The starting design is a 70-residue minibinder whose two helices lie against an 8-oxo-dGTP diphosphatase from Phycisphaerae. All structures and binding effects described here come from prediction, not measurement.

Target: MFCEYASHQQKNQLALSAMTKSVACAIIQNDVGQILIGQRQEEGSLPGYWEFPGGGVEPGELPRQAVIREVEEELGVRGVLKAEAEIITIDPRFKLHFFEVTISETPEALYHQELRWVWPKELHDFKMPPGDEPVLQRLAQEALPD

Starting binder: MKITIEEYLELYKEAEEKSAEFKAFRERQKSKGNLLSEKDFKKAEEKFDKEMDKIFDKFYDFAVRVYINP

The binder's second helix makes most of the contacts. It runs from the target's Phe2 and Tyr5, past Asp91 and Arg93, to a hydrophobic patch around Ile90 and Phe94. The first helix lies alongside, touching the target's Pro130, Phe2 and Glu4. Each trial alters the parent sequence, meaning the best design so far.

## Trial 1: positions 53 and 60

On the second helix, aspartate 53 changes to glutamate and tyrosine 60 to histidine. Asp53 hydrogen-bonds to target Tyr5, while Tyr60 rests against target Lys21, Asp91, Arg93 and Phe94. The pair is predicted to be neutral, so the parent sequence stays. His60 gains hydrogen bonding to Asp91, but Glu53 finds no stable partner, and the effects may cancel.

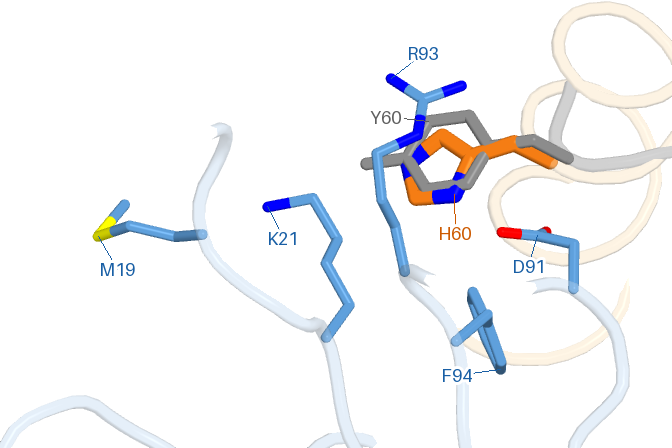
Tyrosine 60 (gray) to histidine (orange), with target Lys21, Asp91, Arg93 and Phe94 in blue. Throughout, dashed lines are the polar contacts of just the one model drawn; the discussion ignores those that don't recur across predictions.

## Trial 2: positions 52 and 70

Methionine 52 goes to glycine and proline 70 to isoleucine. Met52 covers target Phe2 and Tyr5; the terminal Pro70 only grazes target Arg40, Gly44, Ser45 and Tyr111. The design ranks far lower. It has no reliable modelled placement, though glycine plausibly removes packing and weakens the helix.

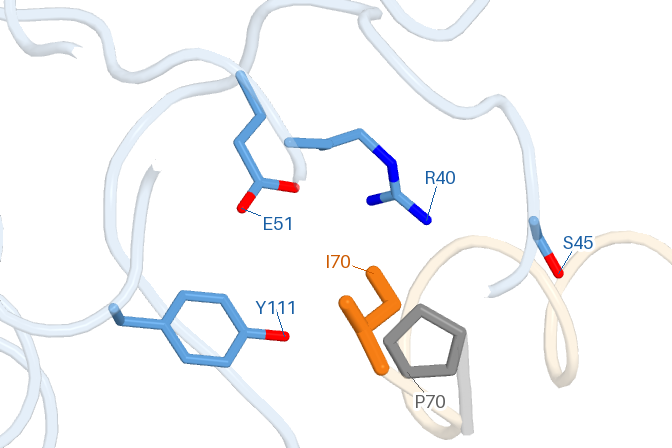
Proline 70 to isoleucine, with target Arg40, Ser45, Glu51 and Tyr111.

## Trial 3: positions 60 and 70

Tyrosine 60 to histidine, beside target Asp91, now accompanies proline 70 to arginine at the lightly engaged tail. The modelled interface improves, and this becomes the parent sequence. His60 again hydrogen-bonds to Asp91. Arg70 forms salt bridges with target Glu51 and Glu74, hydrogen-bonds to the Gly54 backbone and lies against Arg40 and Tyr111. Both replacements seem suited to their acidic neighbors, but neither is tested alone.

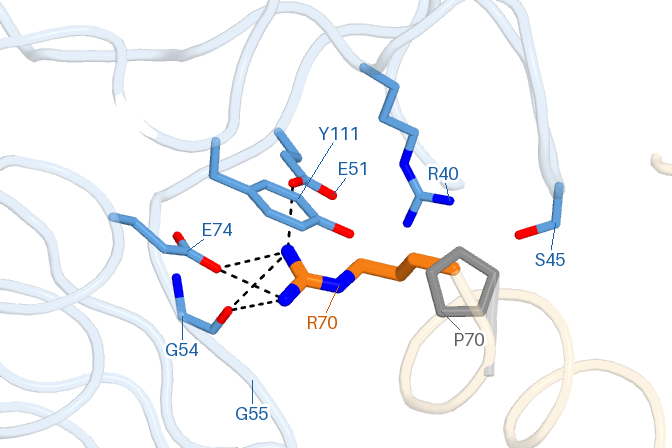
Proline 70 to arginine, with target Arg40, Glu51, Gly54, Glu74 and Tyr111.

## Trial 4: positions 9 and 66

The replacements are leucine 9 to valine and valine 66 to alanine. Leu9 brushes target Pro130, while Val66 sits against target Leu46 and Pro129, its backbone hydrogen-bonded to Arg40. This variant comes out far behind in the prediction. Its position on the target is uncertain, but alanine may be too small for the space Val66 fills.

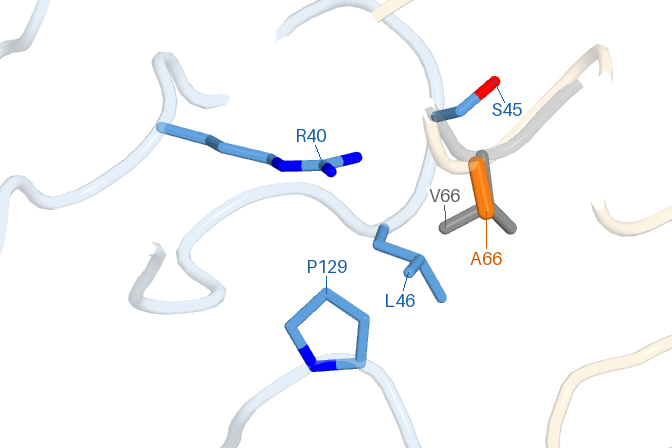
Valine 66 to alanine, with target Arg40, Leu46 and Pro129.

## Trial 5: positions 9 and 59

Leucine 9, at the edge of target Pro130, changes to phenylalanine, and phenylalanine 59, against target Phe2, to tryptophan. The combination is predicted to be strongly deleterious. Both new rings meet those same partners, while binder Ile5 loses target Leu46. The added bulk may shift the helices, though the contacts hardly explain so large a drop.

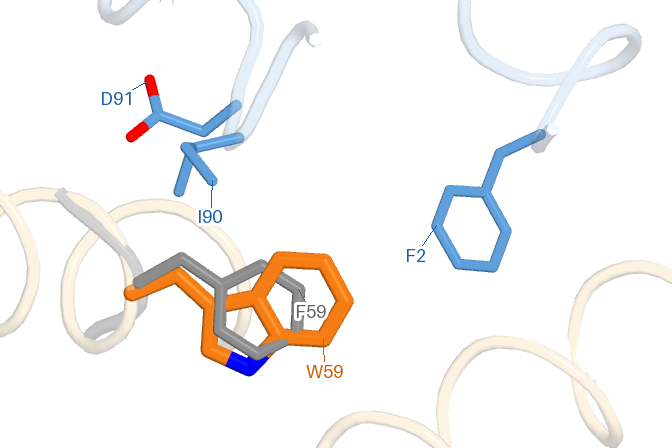
Phenylalanine 59 to tryptophan, with target Phe2, Ile90 and Asp91.

## Trial 6: positions 23 and 70

Lysine 23, which touches target Glu4, goes to tyrosine, and arginine 70, paired with target Glu51 and Glu74, to histidine. The modelled interface deteriorates sharply. Tyr23 meets target Met1, and binder Arg26 loses its salt bridge to Glu4. His70 trades the glutamates for hydrogen bonds with target Ser45 and Tyr111. Charge pairing is lost at both sites, but the cause cannot be pinned on either.

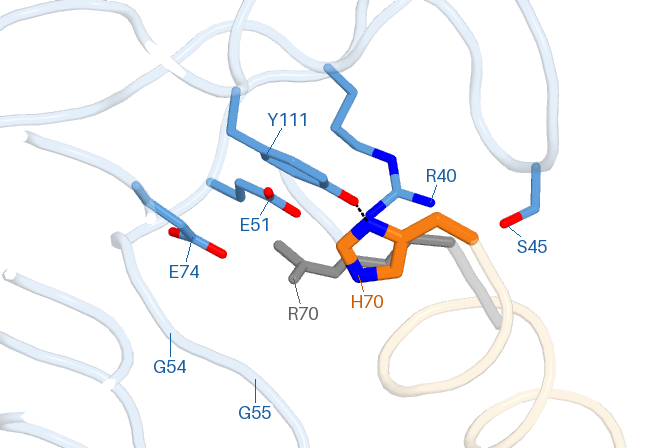
Arginine 70 to histidine, with target Ser45, Glu51, Glu74 and Tyr111.

## Trial 7: positions 22 and 64

Phenylalanine 22 changes to valine and valine 64 to asparagine. Phe22 skims target Glu4, whereas Val64 presses on target Lys21 and Phe94. The result ranks much lower. Val22 remains peripheral, and Asn64 hydrogen-bonds to Lys21 but leaves Phe94. A polar bond may be poor compensation for hydrophobic contact here.

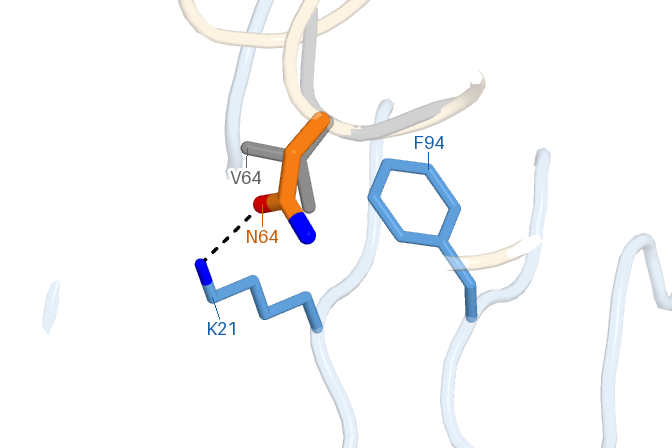
Valine 64 to asparagine, with target Lys21 and Phe94.

## Trial 8: positions 12 and 63

Tyrosine 12, against target Phe2, goes to leucine, as does alanine 63, against target Ile90 and Phe94. Together they are predicted to be harmful. Both leucines keep those partners, but binder Ser19 and Phe59 lose Phe2, and His60 loses its backbone hydrogen bond to target Asp91. A larger residue at 63 may nudge the helix outward.

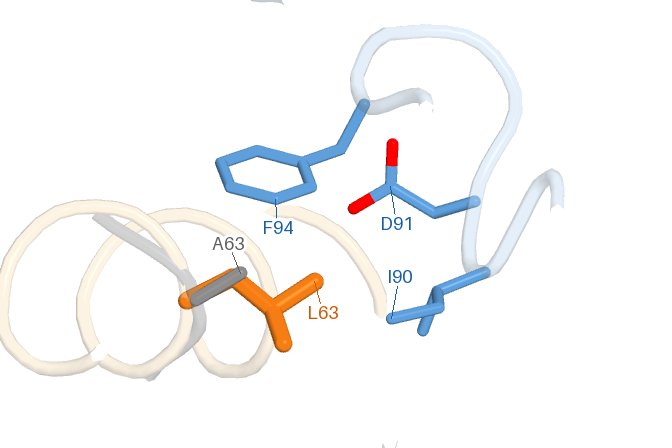
Alanine 63 to leucine, with target Ile90, Asp91 and Phe94.

## Trial 9: positions 5 and 70

Isoleucine 5, touching target Leu46, Tyr49 and Pro130, changes to valine, and the salt-bridging arginine 70 returns to proline. The design ranks about the same and is not carried forward. Val5 keeps its partners, while Pro70 gives up the bridges to target Glu51 and Glu74. Either those bridges matter less than they appear to, or valine offsets their loss.

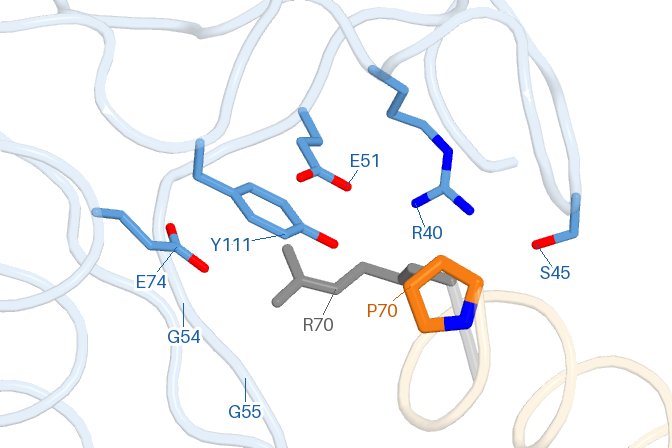
Arginine 70 to proline, with target Arg40, Glu51, Glu74 and Tyr111.

## Trial 10: positions 16 and 59

Glutamate 16 goes to lysine and phenylalanine 59 to leucine; both old residues touch target Phe2. The pair comes out ahead in the prediction and enters the parent sequence. Lys16 reaches target Met1 as well as Phe2, while Leu59 only brushes target Ile90 and Asp91. Binder Tyr8 gains target Ile90 and Gly131, and binder Leu9 settles onto Pro130. Perhaps a smaller residue at 59 lets the first helix sit closer.

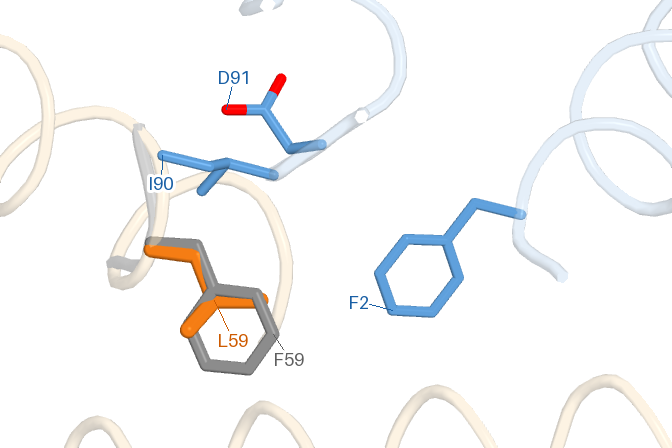
Phenylalanine 59 to leucine, with target Phe2, Ile90 and Asp91.

## Trial 11: positions 57 and 63

Aspartate 57, salt-bridged to target Arg93, changes to asparagine, and alanine 63, on target Ile90 and Phe94, to glutamate. The modelled interface deteriorates. Asn57 holds Arg93 with just a hydrogen bond, and Glu63 keeps its packing but brings negative charge near target Asp91. Weaker attraction and new repulsion could both contribute.

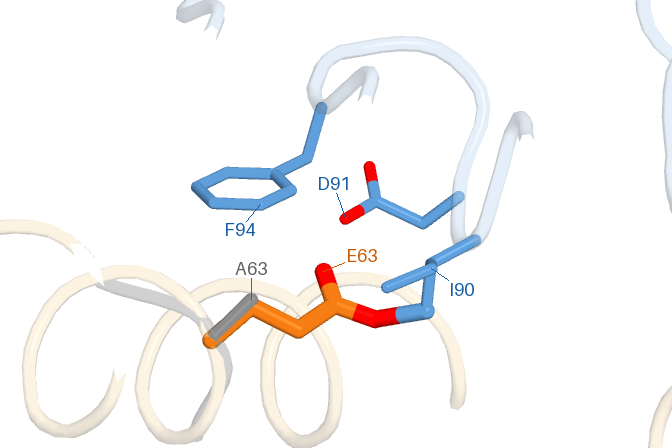
Alanine 63 to glutamate, with target Ile90, Asp91 and Phe94.

## Trial 12: positions 8 and 9

On the first helix, tyrosine 8 goes to phenylalanine and leucine 9 to lysine. Both old residues touch target Pro130, and Tyr8 also meets Ile90 and Gly131. The replacements are predicted to be beneficial, giving a new parent sequence. Their contacts persist, and binder Tyr12 gains a hydrogen bond to the backbone of target Thr89. Dropping the hydroxyl may suit this nonpolar spot, while lysine can pack with its carbon chain and leave its charge in water.

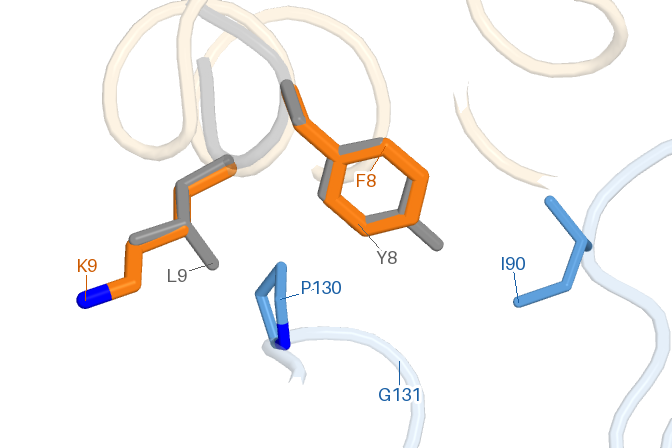
Tyrosine 8 to phenylalanine and leucine 9 to lysine, with target Ile90, Pro130 and Gly131.

## Trial 13: positions 8 and 62

Phenylalanine 8 returns to tyrosine and phenylalanine 62 changes to glutamate; both old rings lie against target Pro130. This design ranks lower. Tyr8 misses target Ile90, Glu62 makes no lasting contact, and binder Ile5 loses target Leu46 and Tyr49. The surface around Pro130 probably prefers nonpolar cover.

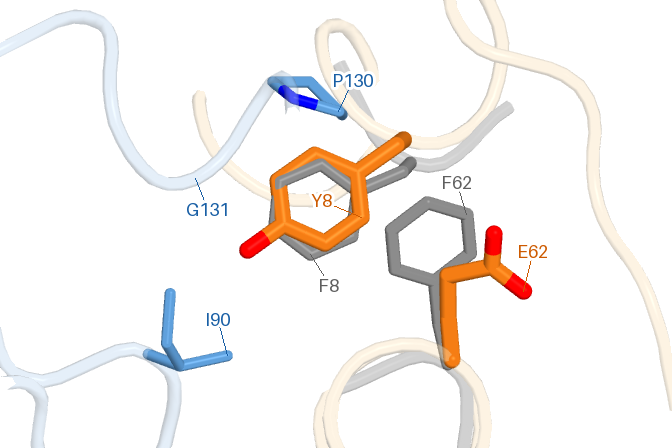
Phenylalanine 8 to tyrosine and phenylalanine 62 to glutamate, with target Ile90, Pro130 and Gly131.

## Trial 14: positions 8 and 53

Phenylalanine 8, spanning target Ile90, Pro130 and Gly131, goes to valine, and aspartate 53, hydrogen-bonded to target Tyr5, to asparagine. The pair is predicted to be very harmful. Val8 reaches only Pro130, and Asn53 lets go of Tyr5. Binder Tyr12 leaves target Phe2 and Thr89 for Pro130 and Gly131, apparently filling the gap left by the missing ring.

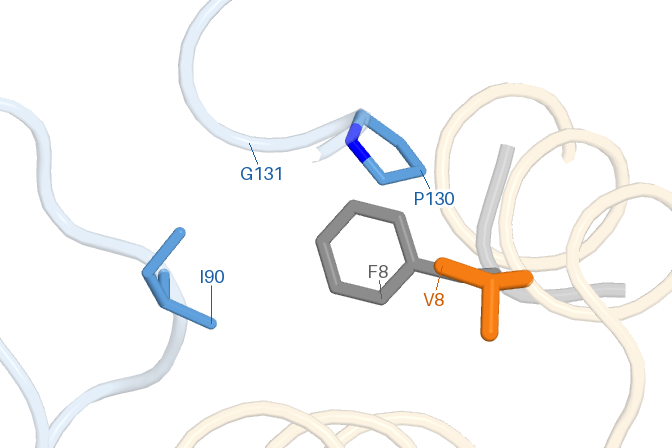
Phenylalanine 8 to valine, with target Ile90, Pro130 and Gly131.

## Trial 15: positions 60 and 66

Histidine 60, hydrogen-bonded to target Asp91, and valine 66, against target Leu46 and Pro129, both change to glutamine. In the prediction, the variant comes out far behind. Gln60 keeps its packing without the hydrogen bond, and Gln66 bonds to target Ser45 but loses Pro129. Together with trial 4, this suggests that valine's compact, branched shape suits position 66.

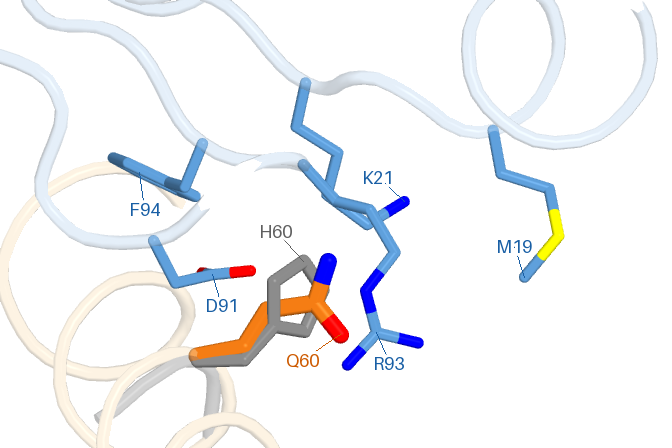
Histidine 60 to glutamine, with target Asp91, Arg93 and Phe94.

## Trial 16: positions 59 and 60

Leucine 59, skimming target Ile90 and Asp91, goes to isoleucine, and histidine 60, bonded to Asp91, to phenylalanine. The combination is predicted to be deleterious. Ile59 rests on Ile90, and Phe60 picks up target Lys21 as binder Val64 loses it. Phenylalanine's ring cannot hydrogen-bond to Asp91, which may outweigh the extra packing.

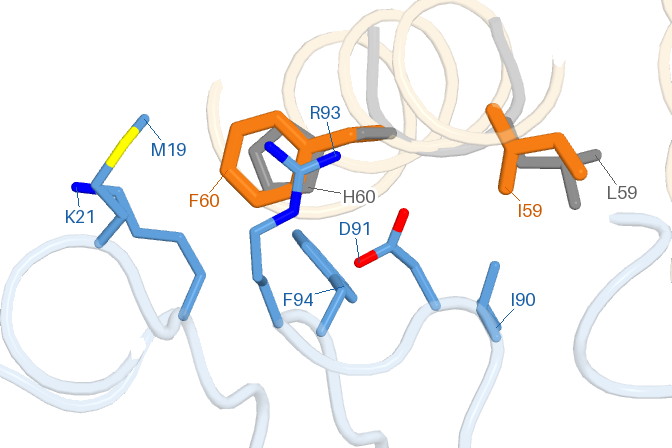
Leucine 59 to isoleucine and histidine 60 to phenylalanine, with target Lys21, Ile90, Asp91 and Phe94.

## What the predictions favor

The best design comes from trial 12 and ranks far higher than the start, with a confidently predicted interface. It carries Phe8, Lys9, Lys16, Leu59, His60 and Arg70.

Final binder: MKITIEEFKELYKEAKEKSAEFKAFRERQKSKGNLLSEKDFKKAEEKFDKEMDKIFDKLHDFAVRVYINR

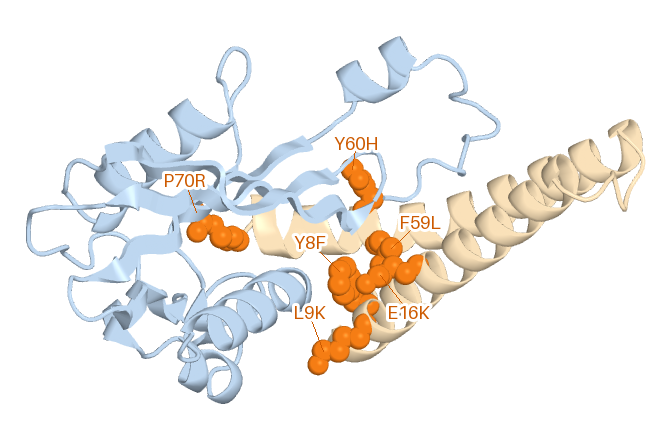
The final complex, with the target pale blue, the binder pale orange and the changed side chains as orange spheres.

Because replacements come in pairs, preferences at single positions remain inferences. The predictions favor nonpolar cover around target Leu46, Pro129 and Pro130, supplied by binder Ile5, Phe8, Phe62 and Val66. Against target Phe94, they favor a small residue at binder position 63 and a hydrophobic one at 64. Binder Tyr67 and Ile68, never varied, complete that patch, while Tyr12, Met52 and Phe56 cover target Phe2 and Tyr5.

The favored polar residues have specific target partners: Asp53 with Tyr5, Asp57 with Arg93, and His60 with Asp91. Binder Arg70 complements target Glu51 and Glu74, although trial 9 suggests it is not essential. Lysines fit at binder positions 9 and 16, as does leucine at 59.

On the binder, the predictions argue against shrinking 8, 52 or 66, putting tryptophan at 59, adding bulk or negative charge at 63, and making 62, 64 or 66 polar, even where that offers a new hydrogen bond.